# Fitting a minibinder to a helix and a strand edge on monoacylglycerol lipase

A protein surface where a helix lies beside an exposed strand poses two chemical problems. The strand's backbone needs hydrogen-bonding partners in the proper geometry, while the neighbouring side chains, many of them nonpolar, need a complementary shape to shield them from water. Here a 63-residue minibinder faces such a site on a monoacylglycerol lipase from Herpetosiphon.

Target sequence: MEHTTATFTGGNNTTIFYQTWRPAAPKATVVVVHGYAEHSGRYQHVAEALVAANYSVWALDHRGHGQSQGNRATVKHFDEFVNDLASFVRLVRDKEPNGPLFMLGHSMGGLISTLYTLDYGHNLHGLVLTGPAFKVDATTPKVVVKVGAFISKFLPNLPVAPFDPQWNSRDPKVVEAFKADPLNYKGGIKAQMGTSMINATKVIDQRAHEISLPVLLLQGLADRLVSPAGAMHAFGLFKSQDKTLHSYPGLYHEVLNEPEQTTLIPLVIEWLDAHMA

Starting binder: MLRDFTFPLRDRSSTDDPNERMVEALERLLEMVRNGELDPSYEYEISPADDPNQIRLRARRRA

Predicted structure:
């Protein structure tokens, strides 16, 4: 297995970090799109399993995340994430010109991947989503959302909502590792970030019916960070004839970091293998 | 242990759109899980059936 790190220039001259895990003879490529507050390094165990199955794995750190430049864990316009991903996929295809290209998006990365697919889905053989952030926890009152939108205009970096990694996984080692990792963002959700994400989810509500490629969606039903109902709603609206939803009572947000990862990661690989044609 | 079902999406739905019928069925499934009407030791795989008025549901005990 060959592991490399590098950078490319994203929008507004922002340096974007990425890394690769590659087998000697890759049969296909998977682009991994991480979620809010984390980074690509948290997917090493997923990447190692994919490489063992002869997939090349490419993963960027979003602007403001991990080892990429940018204001920490925020963005002015949510499409900046999508535009960086589009530039990254072009780079990936230049270096991996042969075989199917798949995308695996987690949480906010699932939202970013789906938005990418609306305009660029012809580049993909299939889309894998884990806990996609199509609807954030509905316990946030409407007045808090409206106040946050107002604040984002004047105080965009003000933390307006907590982010509690306790709900990432039932495995306490995963939670402890998240808290200990200096590359993770551990502050509250910044007003501009929250508003940008909420606005981006409206695009999913409006355009989910345009999704027609093969889709695999894995959703923990005890997820307190994103709404399982949002994932199910969007899944139903996808026009894909080849779409499969796996729902897991009792599992939290990061299903590939839950104890059940020993069955869920192979399930993803089996799905990818079945979609090579 | 795998259990494999095909559920009809009855024509009593509030919509003629097959995708909206899928959404309604999925929302009902989630409600059944939350109410304890489905065994929480199982995982549930959902996909379109060959008949557009049906959904395929496969229930598998988690290992």
């Amino acid at each position: 297995m060959e592991h490399t790190t590098a950078t490319f220039t994203g929008g507004n001259n922002t340096t974007i970090f990425y890394q690769t895990w590659r087998p000697a003879a890759p049969k296909a490529t998977v682009v991994v799109v991480h979620g809010y507050a984390e980074h690509s390094g948290r997917y090493q165990h997923v990447a190692e399993a994919l490489v063992a199955a002869n997939y090349s794995v490419w993963a960027l750190d979003h602007r403001g995340h991990g080892q990429s430049q940018g204001n920490r864990a925020t963005v002015k316009h949510f499409d900046e994430f999508v535009n960086d991903l589009a530039s990254f996929v072009r780079l990936v295809r230049d270096k991996e010109p042969n075989g199917p290209l798949f995308m695996l998006g987690h949480s906010m990365g699932g939202l970013i991947s789906t938005l990418y697919t609306l305009d660029y889905g012809h580049n993909l053989h299939g889309l894998v989503l884990t806990g996609p952030a199509f609807k954030v926890d509905a316990t946030t009152p409407k007045v808090v959302v409206k106040v946050g939108a107002f604040i984002s205009k004047f105080l965009p970096n003000l933390p307006v909502a907590p982010f509690d990694p306790q709900w990432n996984s039932r495995d306490p080692k995963v939670v402890e590792a998240f808290k200990a990792d200096p590359l993770n963002y551990k502050g509250g959700i910044k007003a501009q970030m929250g508003t940008s994400m909420i606005n981006a989810t409206k695009v999913i509500d409006q355009r989910a019916h345009e999704i027609s490629l093969p889709v695999l969606l894995l959703q923990g039903l005890a997820d307190r960070l994103v709404s399982p109902a949002g994932a199910m709603h969007a899944f139903g609206l996808f026009k894909s004839q080849d779409k499969t939803l796996h729902s897991y009572p009792g599992l939290y947000h990061e299903v590939l970091n839950e104890p059940e990862q020993t069955t869920l990661i192979p399930l993803v690989i089996e799905w990818l293998d079945a979609h090579m044609a | 242990m795998l259990r494999d079902f095909t559920f009809p999406l009855r024509d009593r739905s509030s919509t003629d759109d097959p995708n909206e019928r899928m959404v309604e069925a999925l929302e009902r499934l989630l409600e059944m899980v939350r109410n304890g009407e489905l065994d929480p030791s199982y995982e549930y795989e959902i996909s379109p059936a060959d008949d557009p008025n049906q959904i395929r549901l496969r229930a598998r005990r988690r290992a």

All structures and outcomes come from computer prediction, with nothing measured in a laboratory.

The binder's first helix lies against the target's Ala229 to Leu237 stretch. Its second strand pairs with the target's strand through backbone hydrogen bonds, Tyr44 with Ser247 and Ile46 with Leu245. Throughout, residues numbered up to 63 are the binder's, and those above 200 are the target's. Each round makes swaps in the working design, the best so far, and is compared with it.

## Round 1: Asn19 to Tyr, Arg62 to Val

With Tyr19 and Val62, the binder is predicted to bind far worse. Helix residue Asn19 originally packs on the target's Leu237 and hydrogen-bonds to its backbone. Loop residue Arg62 bonds to the backbone of Pro249 and forms a salt bridge with Glu260. Tyrosine is much bulkier than asparagine and valine has no polar group, so either could be costly. No reliable complex emerges, and both swaps are dropped.

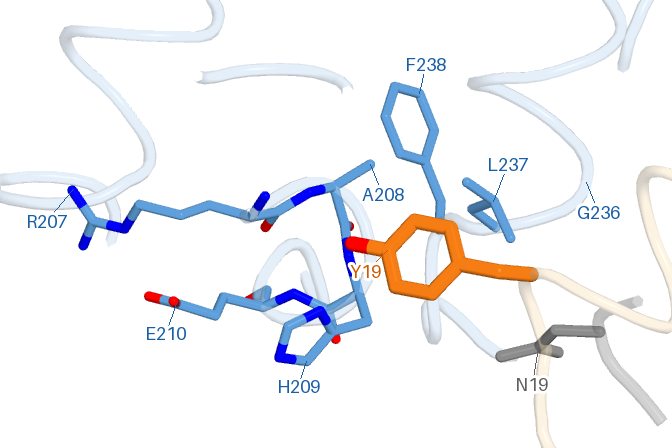
Asn19 to Tyr, laid onto the earlier pose near the target's Gly236, Leu237 and Phe238, with the old side chain gray, the new one orange and target residues blue. In every panel, a dashed line is a polar contact in that particular model; the text counts only contacts that most of the models share.

## Round 2: Glu27 to Arg, Tyr44 to Trp

The Arg27 and Trp44 variant is expected to be a much weaker binder. Glu27, on the helix, only grazes the target's His233, whereas Tyr44 pairs with Ser247 and rests on Pro249. The larger indole might disturb that pairing, or the charge reversal might be unwelcome near the histidine. The model cannot place the variant with confidence, so the starting design stays.

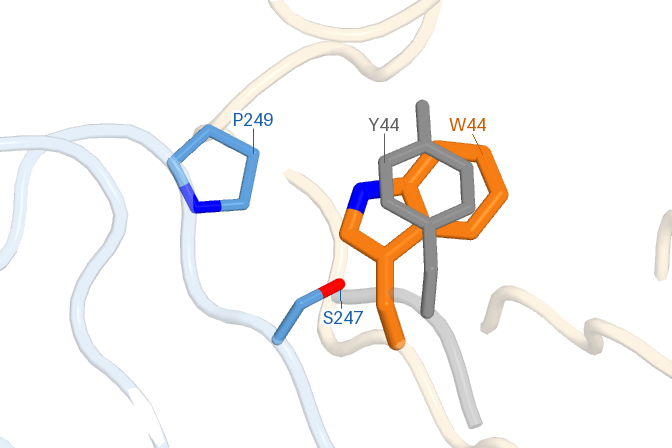
Tyr44 to Trp, laid onto the earlier pose beside the target's Ser247 and Pro249.

## Round 3: Leu26 to Arg, Pro48 to Phe

Arg26 together with Phe48 makes the design far less likely to bind, by the model. Leu26 reaches from the helix to the target's Met232 and Phe235, and Pro48, on the strand, lies against Lys243. Burying a charge among nonpolar groups is expensive, which makes arginine a plausible culprit, though phenylalanine also replaces a compact ring with a bulky one. The pose becomes uncertain, and neither swap is kept.

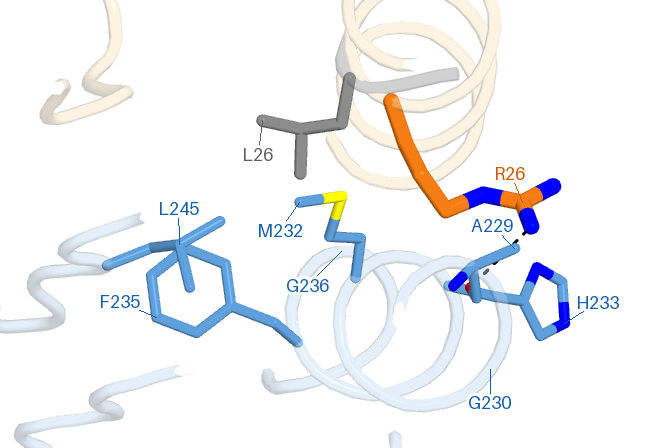
Leu26 to Arg, with the target's Met232, Phe235 and Leu245.

## Round 4: Leu30 to Asn, Tyr44 to Lys

Predicted binding is much weaker with Asn30 and Lys44. Helix residue Leu30 normally fills a nonpolar patch formed by the target's Leu221, Ala229 and Met232. Asparagine puts a polar amide there, while lysine removes the aromatic ring from the position facing Pro249. Both probably sacrifice packing, although there is no trustworthy pose to check. The pair is discarded.

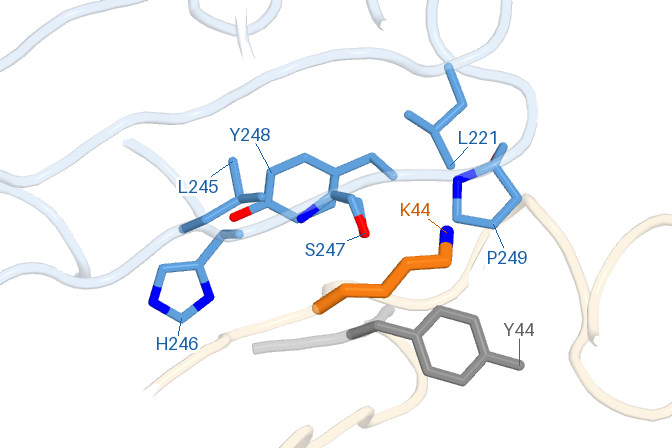
Tyr44 to Lys, laid onto the earlier pose near the target's Ser247, Tyr248 and Pro249.

## Round 5: Leu26 to Glu, Glu45 to Ala

Carrying Glu26 and Ala45, the design is predicted to bind far more weakly, and it is set aside. Alanine is probably too short to preserve the packing of strand residue Glu45 on the target's Thr244 and His246. Glutamate again puts a charge where Leu26 meets Met232 and Phe235. Both signs of charge have now accompanied the loss of a dependable pose, suggesting that position 26 needs a nonpolar group.

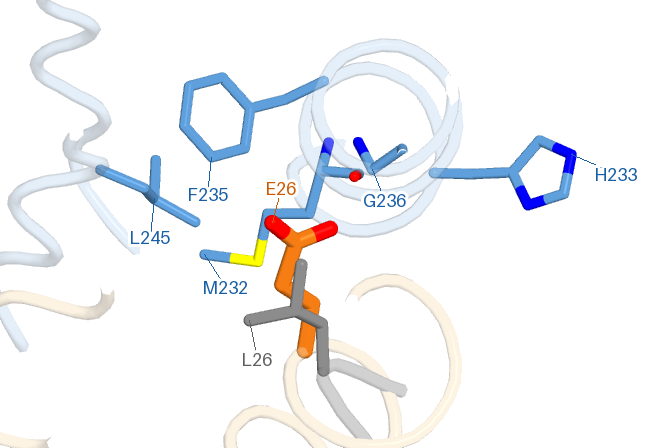
Leu26 to Glu, with the target's Met232, His233 and Phe235.

## Round 6: Asn19 to Ala, Pro40 to Lys

The combination of Ala19 and Lys40 is predicted to bind much worse. Alanine cannot make the side-chain hydrogen bond that Asn19 offers the target's Leu237. Pro40 has only a glancing contact with Pro249, but proline restrains the backbone, so lysine could loosen the binder's loop. The variant finds no convincing placement and is not retained.

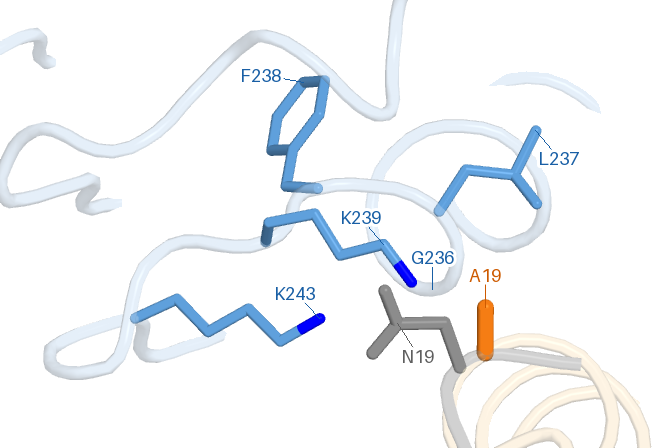
Asn19 to Ala, near the target's Leu237, Phe238 and Lys243.

## Round 7: Asn19 to Asp, Pro48 to Glu

With Asp19 and Glu48, the model rates the design far less likely to bind. Aspartate has nearly the shape of asparagine but cannot donate a hydrogen bond to a backbone carbonyl, which may matter at the target's Leu237. Glutamate might seem a good partner for Lys243, where Pro48 packs, yet no credible complex forms. The starting design remains.

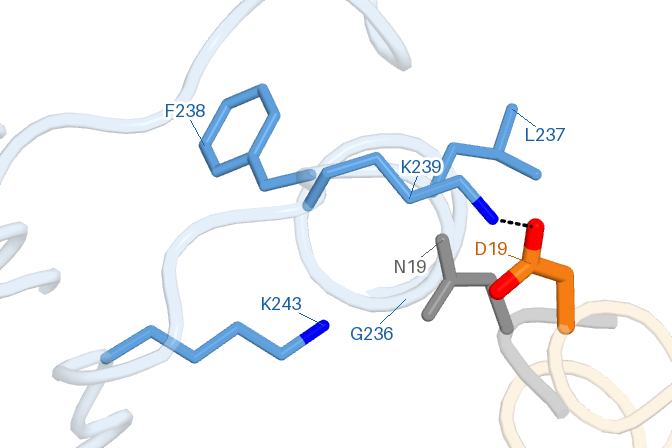
Asn19 to Asp, near the target's Leu237, Lys239 and Lys243.

## Round 8: Met22 to Phe, Pro40 to Ile

Phe22 with Ile40 gives what is expected to be a far weaker binder. Helix residue Met22 lies over the target's Gly236, where the lack of a side chain allows a close approach. A rigid ring may fit there less easily than flexible methionine, and isoleucine gives up the loop's proline near Pro249. An unreliable pose leaves the cause open, and both swaps are dropped.

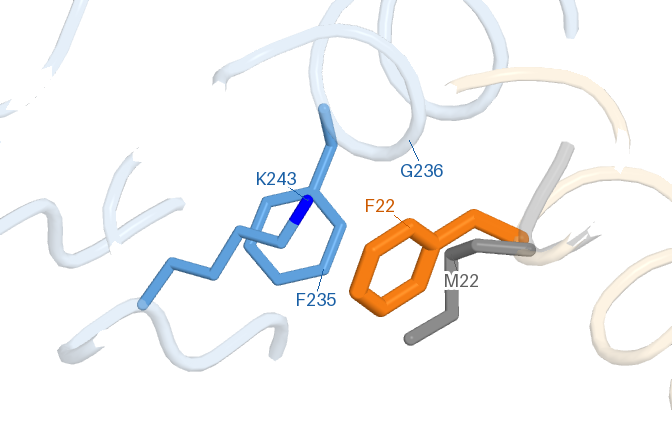
Met22 to Phe, laid onto the earlier pose beside the target's Phe235, Gly236 and Lys243.

## Round 9: Ser47 to Val, Arg62 to Gln

Predicted binding falls steeply with Val47 and Gln62. Strand residue Ser47 merely brushes the target's Lys243 and Thr244, so its contacts explain little. Glutamine can still hydrogen-bond but cannot keep the salt bridge from Arg62 to Glu260, and it may offer little in exchange. The model settles on no firm arrangement, and the working design is unchanged.

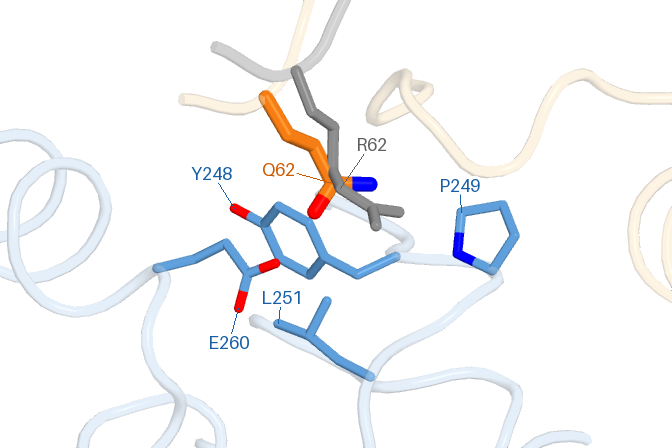
Arg62 to Gln, with the target's Tyr248, Pro249, Leu251 and Glu260.

## Round 10: Asn19 to Glu, Met22 to Gln

The Glu19 and Gln22 variant is predicted to bind far worse and is not kept. Glutamate removes the hydrogen-bond donor facing the target's Leu237, and glutamine makes the side chain over Gly236 polar. The binder's placement is again doubtful. Every replacement of Asn19 has fared badly, which points to its amide, although each came with a second swap.

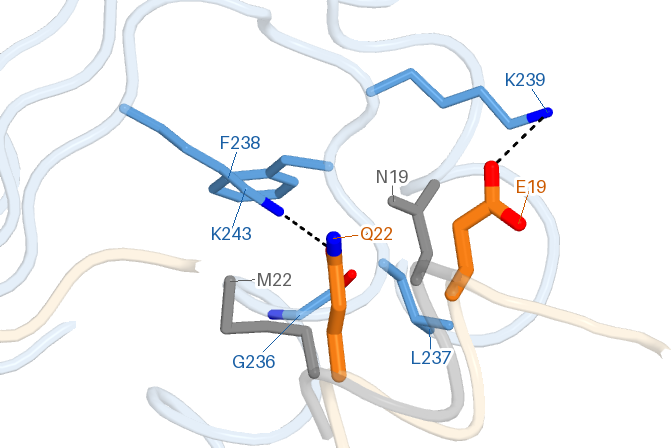
Asn19 to Glu and Met22 to Gln, near the target's Gly236, Leu237 and Lys243.

## Round 11: Leu26 to Ile, Glu27 to Asp

With Ile26 and Asp27, the design is predicted to bind more tightly. Isoleucine stays nonpolar and keeps the contact with the target's Met232, though not with Phe235. Aspartate packs on His233 and hydrogen-bonds to it, where the longer glutamate hardly reached a contact. Elsewhere, Glu43 gains a hydrogen bond to Tyr248, while Leu30 loses Leu221 and Val33 loses Pro249.

The new polar contacts may outweigh the lost packing, but the swaps cannot be credited separately. Both enter the working design.

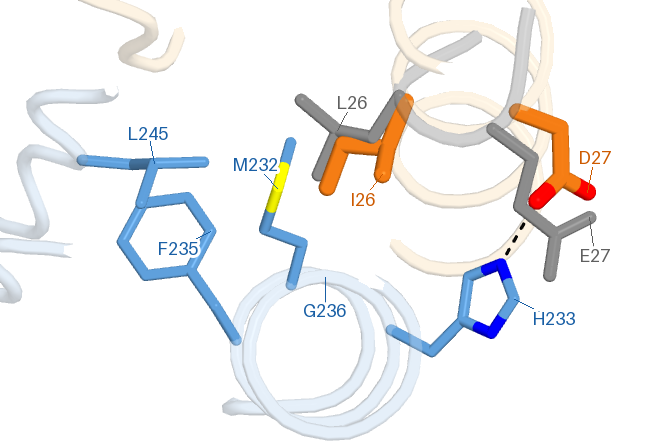
Leu26 to Ile and Glu27 to Asp, with the target's Met232, His233 and Phe235.

## Round 12: Leu30 to Asn, Glu43 to Val

Adding Asn30 and Val43 makes predicted binding much weaker. The binder adopts a different pose. Position 30 leaves the target's Ala229 and Met232, and its asparagine instead bonds to the backbones of Leu221 and Gly250 and packs on Leu221 and Ala222. On the strand, Val43 touches Tyr248, Glu260 and Thr263 but loses the hydrogen bond to Tyr248.

These new contacts evidently do not compensate. As in round 4, a polar residue at position 30 seems ill suited to the nonpolar patch. The round 11 design stays.

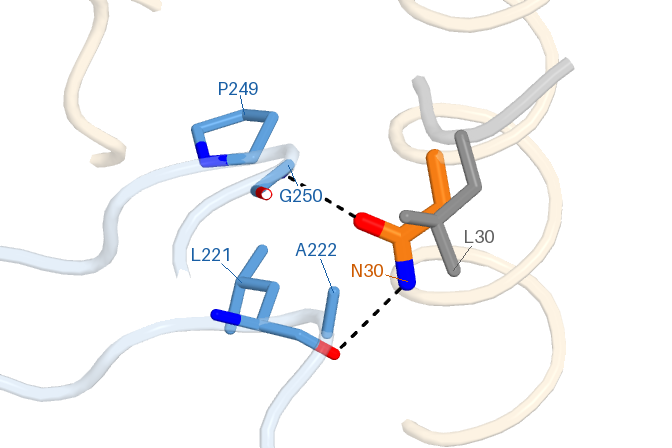
Leu30 to Asn, with the old binder laid onto the new pose near the target's Leu221, Ala222 and Gly250.

## Round 13: Val23 to Ala, Leu29 to Phe

The Ala23 and Phe29 variant is expected to be a stronger binder. Alanine keeps the valine's contacts with the target's His233, Gly236 and Leu237 using less bulk. Phenylalanine packs on Met232, whereas Leu29 only skimmed Met232 and Ser247; aromatic rings commonly sit well against methionine's sulfur.

Ile26 now reaches Phe235, Met22 packs on Lys243, and Asn19 hydrogen-bonds to that lysine. The smaller and larger side chains together may let the helix seat more snugly. Both are carried forward.

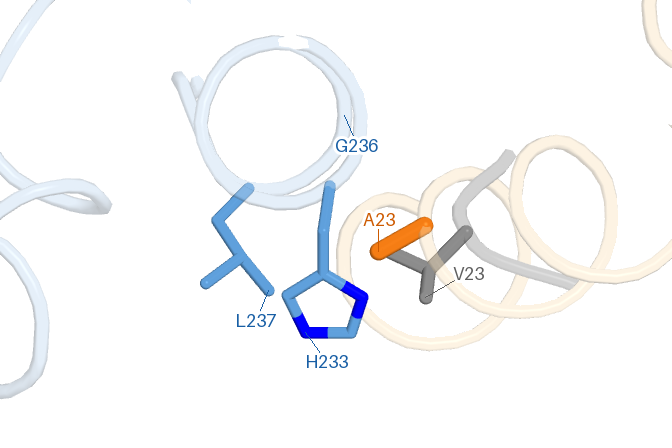
Val23 to Ala, facing the target's His233, Gly236 and Leu237.

## Round 14: Pro40 to Thr, Arg62 to Phe

Thr40 with Phe62 makes the design more likely to bind, by the model. Threonine turns a marginal loop contact with the target's Pro249 into steady packing. Phenylalanine gives up the arginine's bond to the Pro249 backbone and lies against Tyr248, Leu251, Glu260 and Leu264. Leu30 also regains Leu221, and Glu43 hydrogen-bonds to His246.

Neither Pro40 nor Arg62 is therefore indispensable. A broad ring may cover this largely nonpolar patch as valine and glutamine could not, though the companion swaps and background differ. Both changes join the working design.

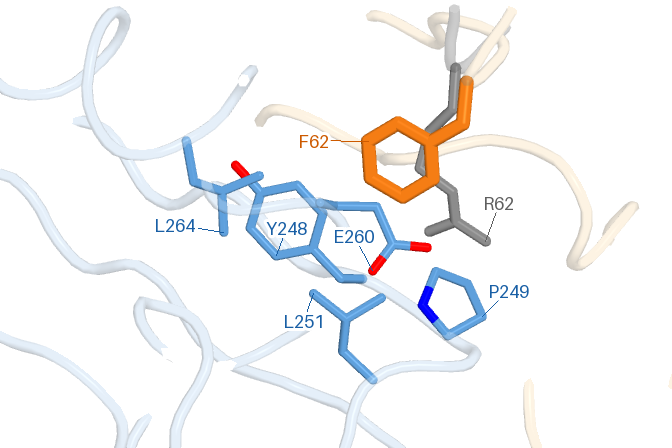
Arg62 to Phe, against the target's Tyr248, Leu251, Glu260 and Leu264.

## Round 15: Asp39 to Pro, Tyr42 to His

With Pro39 and His42, predicted binding is about the same. Loop residue Asp39 has no consistent target contact, and proline only brushes Pro249. On the strand, histidine grazes that same target residue much as Tyr42 does. Val33 recovers its packing on Pro249, to no clear benefit. These positions appear peripheral, and the swaps are not adopted.

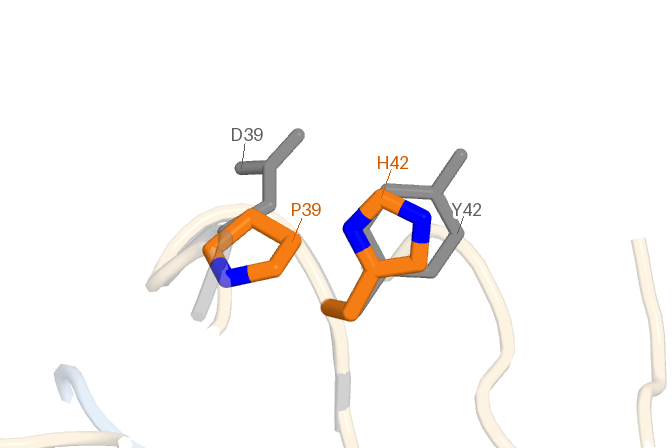
Tyr42 to His and Asp39 to Pro, with no target residue close enough to be drawn.

## Round 16: Met22 to Leu, Glu24 to Ala

The Leu22 and Ala24 variant is predicted to bind worse. Leucine rests on the target's Gly236 instead of Lys243, where Met22 packs, and Glu20 picks up a contact with Leu237. Position 24 makes no lasting target contact in either form. The likelier cause is that branched leucine lacks methionine's reach, although an indirect effect of alanine on the helix is possible. Neither swap is kept.

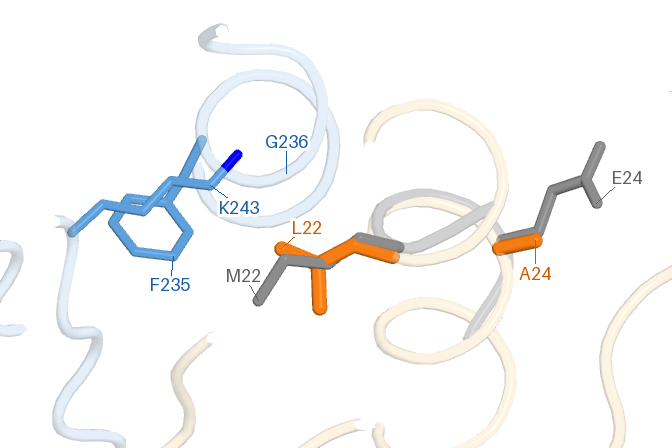
Met22 to Leu and Glu24 to Ala, with the target's Phe235, Gly236 and Lys243.

## The resulting design

The best design is that of round 14, carrying Ala23, Ile26, Asp27, Phe29, Thr40 and Phe62. It is predicted to bind far better than the start, and its modelled interface is confident.

Final binder: MLRDFTFPLRDRSSTDDPNERMAEAIDRFLEMVRNGELDTSYEYEISPADDPNQIRLRARRFA

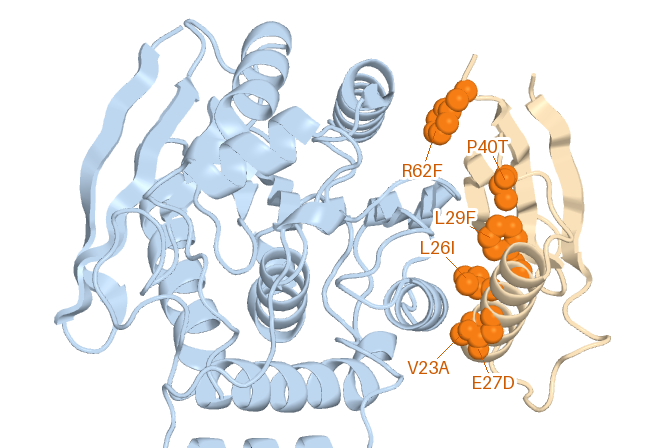
The whole final complex, with the target pale blue, the binder pale orange and side chains that differ from the start as orange spheres.

## What this target wants from a binder

Because the swaps came in pairs, preferences at single positions remain inferences. Along the binder's helix, the predictions favor nonpolar side chains: Ile26 on the target's Met232 and Phe235, Phe29 on Met232, Leu30 on Leu221 and Ala229, and Val33 on Leu221. A small residue suits position 23, opposite Gly236. The polar partners are a short acid at 27 for His233 and asparagine at 19 for Lys243, beside which flexible Met22 packs.

Along the strand, they favor keeping the backbone pairing of Tyr44 and Ile46 with the target's Ser247 and Leu245, supported by Glu43, Glu45 and Pro48. In the loops, they favor threonine at 40 against Pro249 and an aromatic ring at 62 over Tyr248, Leu251 and Leu264.

The predictions argue against charge at 26, a polar amide at 30, and the replacements tried for Asn19, Met22, Tyr44 and Pro48.